Interviewer: The target is a lipocalin family protein from Bacteroidales, and the site is mostly beta strands, where aromatic and aliphatic side chains lie among charged ones. How does a nanobody cover the greasy parts while satisfying the polar groups beside them?

The target sequence: MENITGKWTFNEEFECGTDKGFAYLEQNGERVVGYLEYEECIEDESPFMVRQMVEGTIKGNKIYLKGVEVLSPEGEPLPNYNLDTLEGTYTHEKKIVGHSYDSEDICGVFVMSREE

The starting nanobody: QVQLQESGGGLVQAGGSLRLSCAASGRFSYILFMGWYRQAPGKEREFVATISYGGRTDYADSVKGRFTISRDNAKNTVYLQMNSLKPEDTAVYYCAAALYVVTLDLRDESAYQYWGQGTQVTVSS

The two are predicted to dock like this:
């Protein structure tokens, strides 16, 4: 598995909406930190931008990320936004694909691909 | 809202050493990039060194081999060890920090959202 440091496109689909944007990940050994920044589109609501700070670990080709704080693009806290847990697999197609869960057990599927 | 507090500047003879520190405080989970810039009298501010959260470093050619940037992620503090100092190193040294990616060109000042007040380093001949 290659070092995953860098910028990734981020696309996620869940029951009531979608997230589209990017992730920045920085790997240090088996540890990873970074953030997801995306536009969230929920049924019957205006789209809005989110930055979710994440940290986690890499074990083999598995990547485990947990949200630690959610911010607006301006850096203001969004305390009512649920933190996500993301469990992904680094594929031989050099994508990270997996599932996400929030504190209310809303599940999604996501794909990350490197930006060129 | 991040505050950067620099310390460790002062007067030193040519050939000597100084260690600068910059501690970040405020509301953040972690800091992705931290760096050092300097400005001599009558000159534009210039890049000195940068370090990512993961420990990847870059240096201006004029300081490479003499200066070492490091960071303590637990304390959100960046350090600049300056050895073999020369009179041309005399400047105000500024700490910079980025919480999110604007550009991956980390030598560009626009990569950083927060700046310290600066600390004076004076190298006498």
């Amino acid at each position: 598995m290659e070092n995953i440091t860098g910028k990734w496109t981020f696309n996620e689909e869940f029951e009531c909406g979608t997230d589209k944007g990017f992730a920045y990940l920085e790997q240090n050994g088996e540890r990873v930190v970074g953030y997801l920044e995306y536009e969230e589109c929920i049924e019957d609501e205006s789209p809005f931008m989110v930055r979710q700070m994440v940290e986690g670990t890499i074990k083999g080709n598995k990547i485990y990320l947990k949200g630690v704080e959610v911010l607006s693009p301006e850096g203001e806290p969004l305390p009512n936004y649920n933190l996500d847990t993301l469990e992904g697999t680094y594929t031989h197609e050099k994508k990270i694909v997996g599932h996400s869960y929030d504190s209310e057990d809303i599940c999604g599927v996501f794909v990350m691909s490197r930006e060129e | 809202q991040v505050q950067l507090q620099e310390s460790g500047g002062g007067l030193v003879q040519a050939g000597g050493s100084l260690r600068l520190s910059c501690a970040a405080s405020g509301r953040f989970s972690y800091i992705l990039f931290m760096g050092w810039y300097r400005q001599a009298p009558g000159k534009e501010r210039e890049f000195v060194a940068t370090i990512s959260y993961g420990g990847r470093t870059d240096y201006a050619d004029s300081v490479k081999g003499r200066f070492t940037i490091s960071r303590d992620n637990a304390k959100n503090t960046v350090y600049l060890q300056m050895n073999s100092l020369k009179p041309e190193d005399t400047a105000v040294y500024y700490c910079a920090a980025a919480l999110y990616v604007v550009t991956l060109d980390l030598r560009d000042e626009s990569a950083y959202q927060y700046w310290g007040q600066g600390t004076q380093v004076t190298v006498s001949s």

Designer: Numbering runs sequentially along each chain, with no antibody scheme. At the start, the binder's CDR1 loop sets Tyr30 against target Val33 and Met53, CDR2 hydrogen-bonds to target Glu26, and CDR3 lies over target Tyr24, Tyr35 and Arg51. All structures and outcomes here are computed, not measured.

Interviewer: What impact does G54F/L104K have on binding strength?

Designer: Predicted strength falls sharply. Binder Gly54 in CDR2 starts with a backbone hydrogen bond to target Glu26, and Leu104 in CDR3 grazes target Tyr24. The mutant has no reliable placement, so contacts cannot tell us which mutation is responsible.

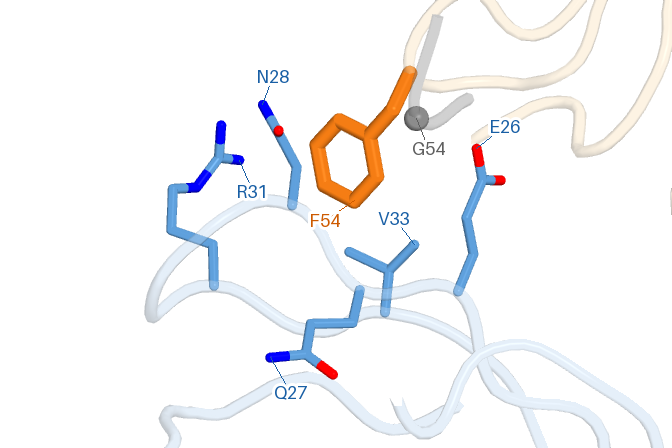
G54F near target Glu26, Asn28 and Val33, with the old side chain gray, the new one orange and target residues blue. Dashes in these pictures mark polar contacts in a single prediction; a bond that most other predictions lack is treated as absent in the text.

Interviewer: How would you characterise the effect of V101Y?

Designer: Very unfavourable in the prediction. Val101 in CDR3 rests against target Tyr24 and Tyr35, and its backbone hydrogen-bonds to the latter. A ring may be too bulky there, though the mutant's position is too uncertain to confirm that.

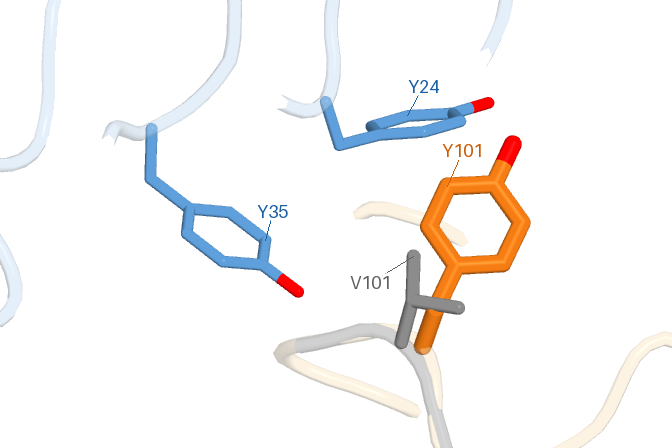
V101Y overlaid on the earlier pose, beside target Tyr24 and Tyr35.

Interviewer: True or false: R27Y/G54S would boost affinity.

Designer: False; expected affinity drops steeply. Arg27 in CDR1 only brushes target Pro77, and serine could in principle keep the binder's backbone bond to target Glu26. No dependable arrangement emerges, and the loss remains unexplained.

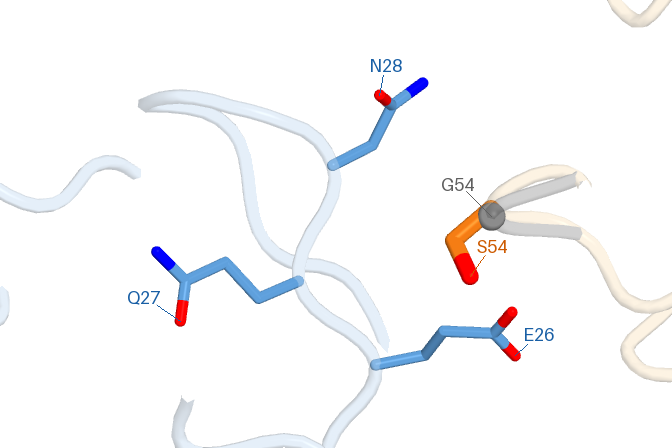
G54S overlaid on the earlier pose, beside target Glu26, Gln27 and Asn28.

Interviewer: Consider R27L/L32Y. Does it raise, lower or preserve binding?

Designer: It greatly lowers predicted binding. CDR1 loses a charge near target Pro77, and its Leu32, which sits against target Tyr24 and Tyr35, becomes larger and more polar. Either could matter, as the new complex is not clearly defined.

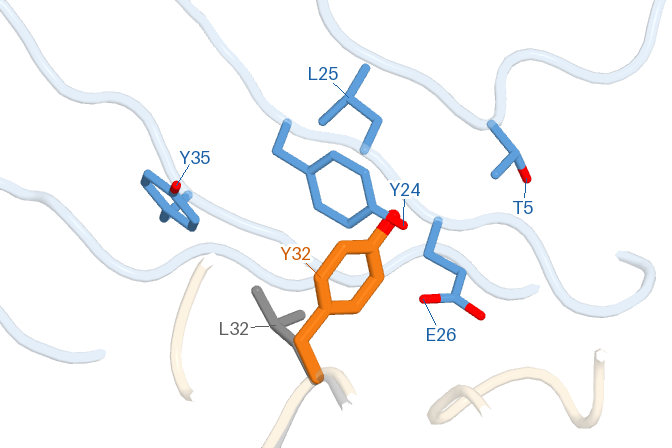
L32Y overlaid on the earlier pose, beside target Tyr24, Glu26 and Tyr35.

Interviewer: What does F33I do to binding strength?

Designer: Computed strength decreases heavily. Binder Phe33 in CDR1 leans on target Tyr24, and with isoleucine the nanobody finds no convincing position. I infer that a branched side chain substitutes poorly for that aromatic pairing. The starting design is still the current lead.

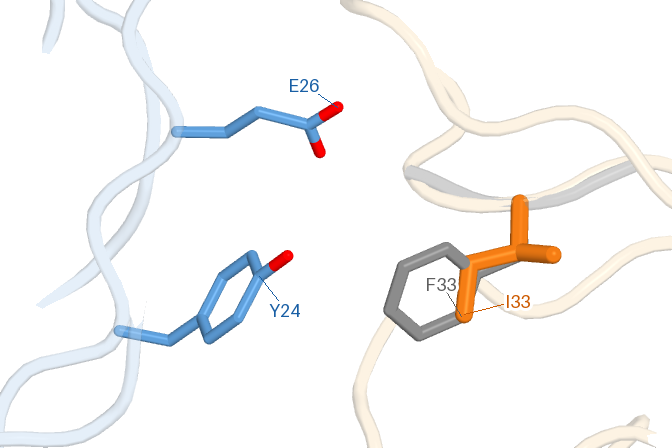
F33I overlaid on the earlier pose, beside target Tyr24 and Glu26.

Interviewer: Characterise the effect of G54F/L104Y.

Designer: Favourable: modelled binding improves, and this becomes the current lead. Binder Phe54 keeps the backbone bond to target Glu26 and, where glycine has no side chain, spreads a ring over target Glu26, Gln27, Asn28, Arg31, Val32 and Val33. Binder Tyr104 reaches target Lys7, whereas leucine only skims target Tyr24.

The two mutations share the credit. However, this design differs from G54F/L104K only at binder position 104, so tyrosine is much preferred to lysine there, perhaps because target Lys7 repels another positive charge.

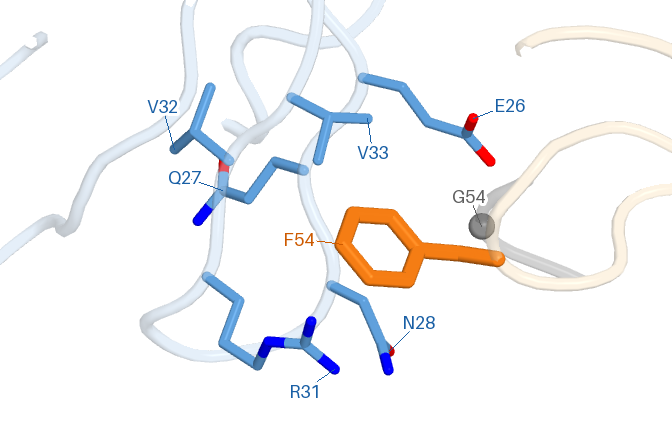
G54F with target Glu26, Gln27, Asn28, Arg31, Val32 and Val33.

Interviewer: True or false: adding S29P would boost affinity.

Designer: True, predicted affinity goes up, and the mutation is kept. In the current lead, Ser29 of CDR1 hardly reaches target Val68 and Glu69. Proline nestles against both and against target Met53, while Leu99 in CDR3 gains contact with target Met53 and Leu71. Proline's compact nonpolar ring plausibly suits this patch and steadies the loop.

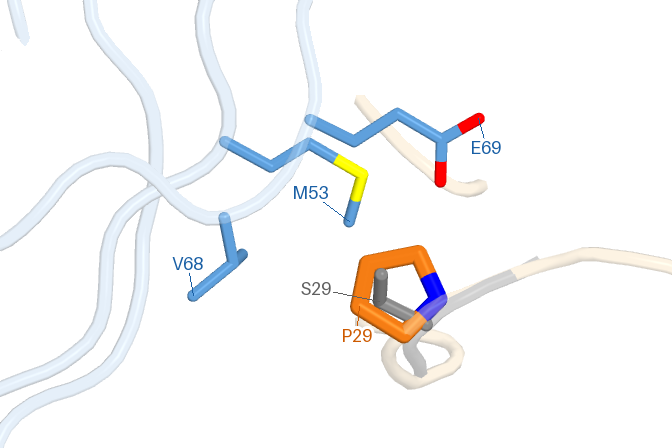
S29P with target Met53, Val68 and Glu69.

Interviewer: Does V102P raise, lower or preserve binding?

Designer: It raises computed binding and joins the current lead. Val102 in CDR3 has no lasting contact with the target, and proline merely grazes target Tyr35. Contacts explain little here; proline may help by restricting the loop to a useful shape.

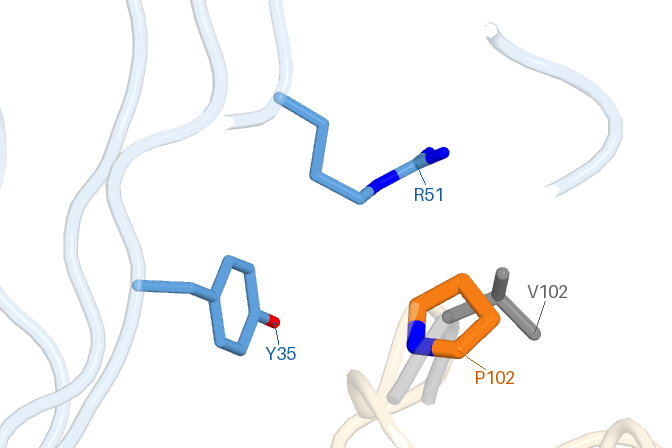
V102P with target Tyr35 and Arg51.

Interviewer: Identify the impact of Y104E.

Designer: Predicted strength is about unchanged, so the current lead keeps tyrosine. Binder Tyr104 lies against target Lys7 and Tyr24. Glutamate instead forms a salt bridge with that lysine but approaches the like charge of target Glu115, and binder Arg27 loses its contact with target Pro77. The gains and costs may cancel.

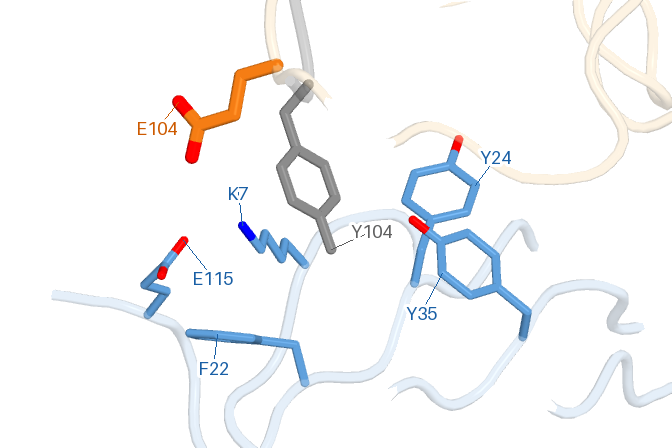
Y104E with target Lys7, Tyr24 and Glu115.

Interviewer: How would you describe the effect of L32F?

Designer: Unfavourable: modelled binding suffers. Binder Leu32 touches target Tyr24 and Tyr35. Phenylalanine keeps the latter and adds target Glu26, Val33 and Gly34, but both it and binder Phe33 lose contact with target Tyr24. The new packing apparently cannot make up for leaving that ring.

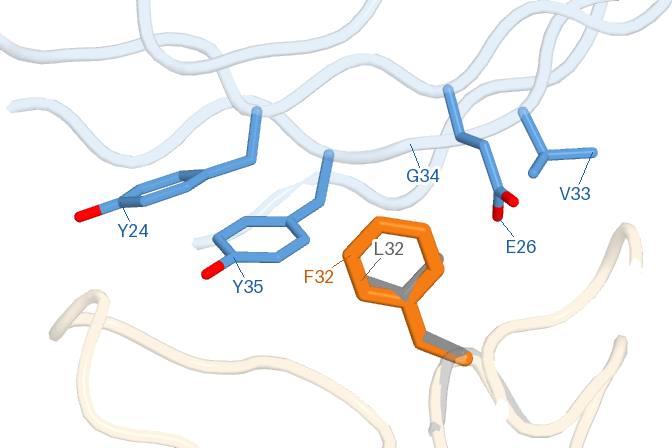
L32F with target Tyr24, Glu26, Val33, Gly34 and Tyr35.

Interviewer: True or false: Y30Q would increase affinity.

Designer: False; expected affinity goes down. Binder Tyr30 covers target Val33 and Met53 and hydrogen-bonds to the backbone of target Gly34 and Val54. Glutamine retains only the Val54 bond. Binder Leu32 picks up target Gly34, but binder Arg27, Pro29 and Leu99 each lose some packing, suggesting that the ring also supports its surroundings.

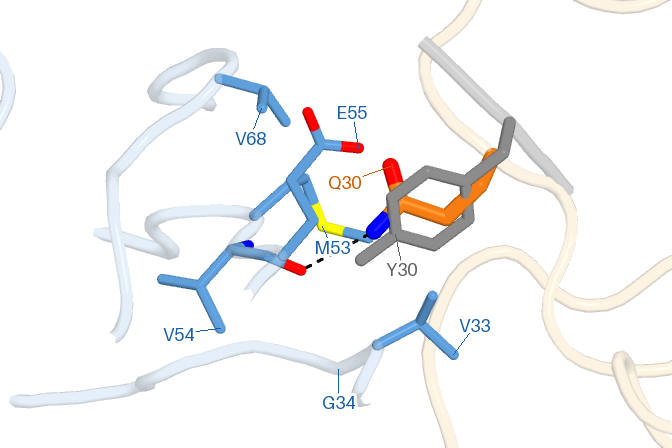
Y30Q with target Val33, Gly34, Met53 and Val54.

Interviewer: Consider P29D/G55E. Which way does binding go, if it moves?

Designer: Far down, in the prediction. Binder Asp29 gives up proline's contact with target Met53 and puts a negative charge beside target Glu69. CDR3 also loses its hold on target Met53 and Leu71. In CDR2, Glu55 just brushes target Glu26, as glycine does. The contacts point toward the aspartate, but the two mutations are not separated.

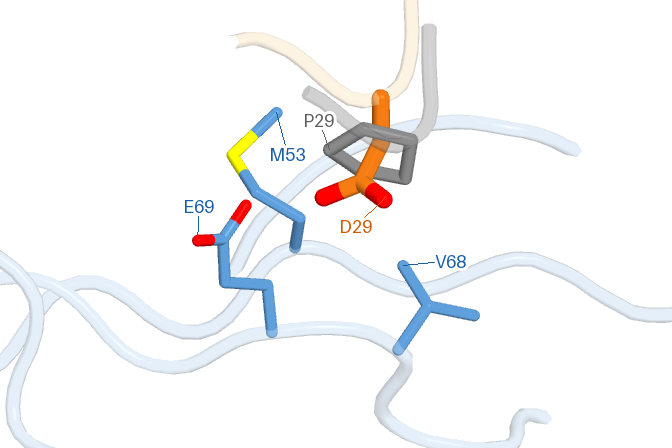
P29D with target Met53, Val68 and Glu69.

Interviewer: What is the impact of F54N?

Designer: Computed strength decreases greatly. Binder Asn54 keeps the backbone bond, adds hydrogen bonds to target Glu26 and the backbone of Gln27, and lies against only Asn28 of the target. Elsewhere, binder Tyr53 loses its backbone bond to target Glu26, and binder Pro29 and Leu99 lose packing. Surface hydrogen bonds compete with water, which may be why they fail to replace the ring's broad coverage.

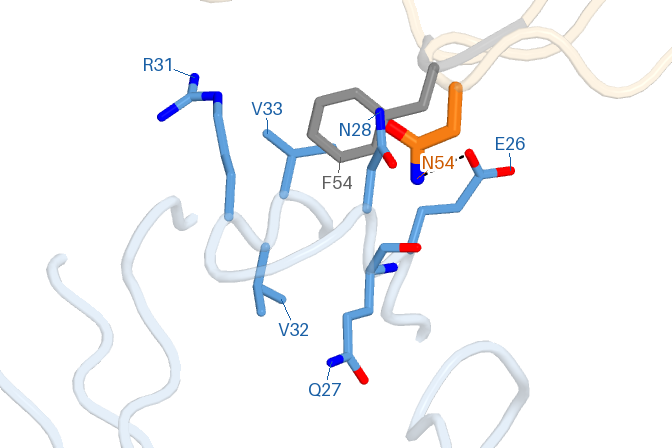
F54N with target Glu26, Gln27, Asn28, Arg31 and Val33.

Interviewer: Characterise Y30I.

Designer: Unfavourable: predicted binding weakens. Isoleucine makes neither of binder Tyr30's hydrogen bonds to the target backbone and only skims target Val33, Met53 and Val54. Binder Pro29 slips from target Val68, and binder Leu99 from target Met53 and Leu71. Taken with glutamine, this suggests the position needs a broad ring and a polar tip together.

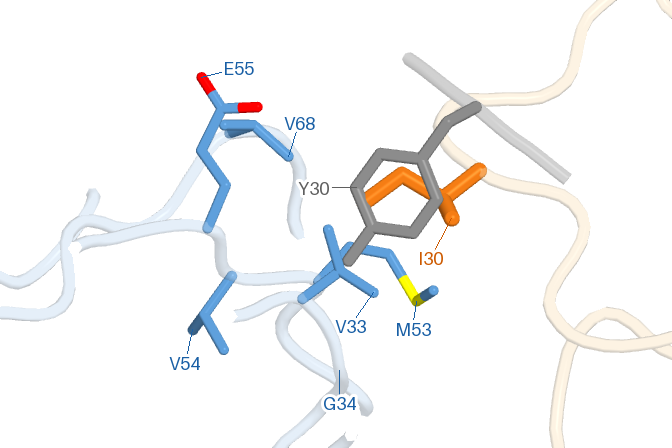
Y30I with target Val33, Gly34, Met53 and Val54.

Interviewer: True or false: F54N/Y100V would boost affinity.

Designer: False; modelled affinity plunges. Along with the CDR2 ring, the binder loses Tyr100 of CDR3, which rests on target Tyr35, Arg51 and Leu71. The mutant cannot be placed with confidence. Since F54N alone is already very costly, the valine's own effect is unknown.

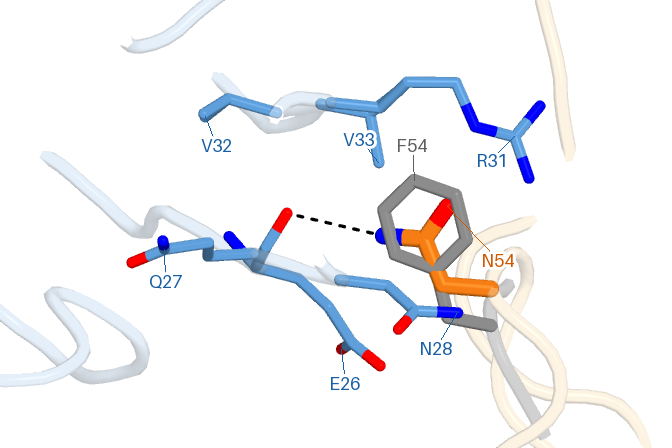
F54N with target Glu26, Asn28, Arg31 and Val33.

Interviewer: Does P29L raise, lower or preserve binding?

Designer: It lowers expected binding. Leucine holds target Val68 but not proline's other partners, Met53 and Glu69, and binder Leu99 and Tyr100 lose packing around target Leu71. Being nonpolar seems insufficient here, so proline's shape or rigidity probably matters.

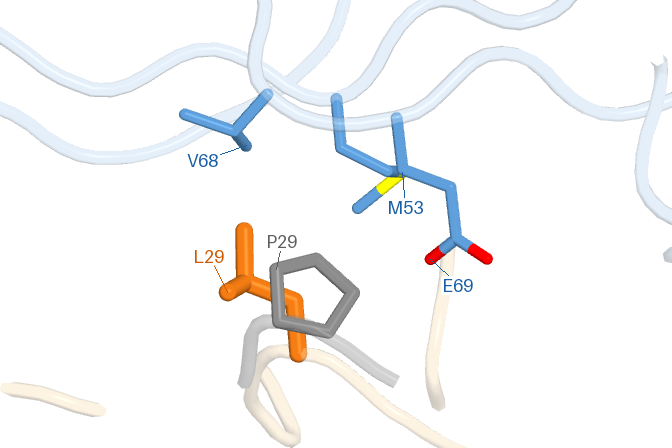
P29L with target Met53, Val68 and Glu69.

Interviewer: How does S52R affect binding strength?

Designer: Predicted strength drops severely. Ser52 in CDR2 hydrogen-bonds to target Glu26. Arginine makes a salt bridge there and a hydrogen bond to target Tyr24, yet binder Tyr53 and Phe54 lose their backbone bonds to the glutamate, and binder Leu32 leaves target Tyr24. The long side chain probably disrupts a close fit that serine allows.

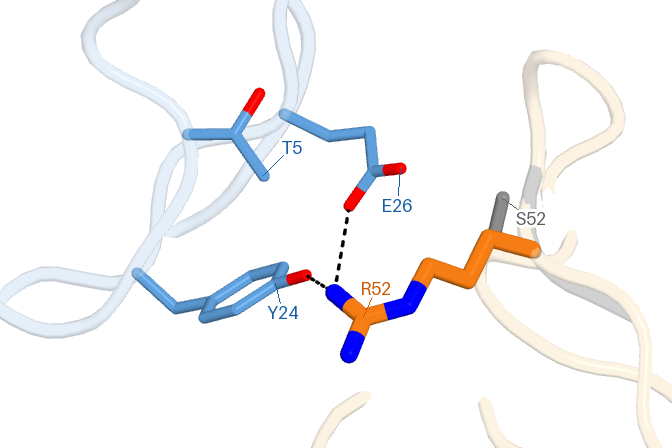
S52R with target Thr5, Tyr24 and Glu26.

Interviewer: What is the effect of F33I/P102Q?

Designer: Unfavourable: computed binding suffers. Binder Ile33 loses phenylalanine's contact with target Tyr24. Binder Gln102, replacing a proline that grazes target Tyr35, makes a backbone hydrogen bond to target Tyr24 and also bonds to target Glu37. The decline agrees with F33I in the starting design, though losing proline may also contribute.

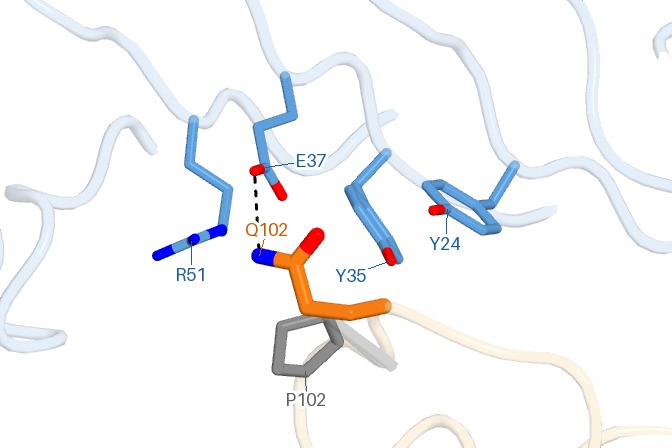
P102Q with target Tyr24, Tyr35, Glu37 and Arg51.

Interviewer: Which design comes out best overall?

Designer: The one carrying S29P/G54F/V102P/L104Y. Its predicted binding is far better than the starting nanobody's, and its interface is modelled with confidence.

Its sequence: QVQLQESGGGLVQAGGSLRLSCAASGRFPYILFMGWYRQAPGKEREFVATISYFGRTDYADSVKGRFTISRDNAKNTVYLQMNSLKPEDTAVYYCAAALYVPTYDLRDESAYQYWGQGTQVTVSS

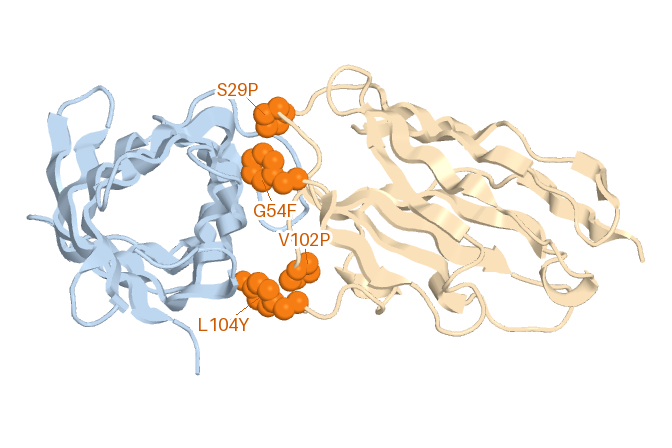
The whole final complex, with the target pale blue, the binder pale orange and the side chains that differ from the start as orange spheres.

Interviewer: So what does this target want from a binder?

Designer: The predictions favour rings laid across its strands. In CDR1, that means Tyr30, which both packs and bonds to the target backbone, Phe33 with a modestly sized Leu32 against target Tyr24, and Pro29 at target Met53 and Val68. In CDR2, they favour a broad Phe54 and a small Ser52, leaving the loop's backbone free to bond to target Glu26.

In CDR3, the preferred design keeps Leu99 and Tyr100 against target Leu71, a compact Val101 with its backbone bonded to target Tyr35, and proline at 102. Binder position 104 accepts tyrosine or glutamate beside target Lys7.

The predictions argue against lysine at that position, against extra bulk at binder positions 32, 52 and 101, and, less certainly, against an acid beside target Glu69. They also disfavour giving up the rings at binder positions 30, 33 and 54, even where the replacement brings new hydrogen bonds.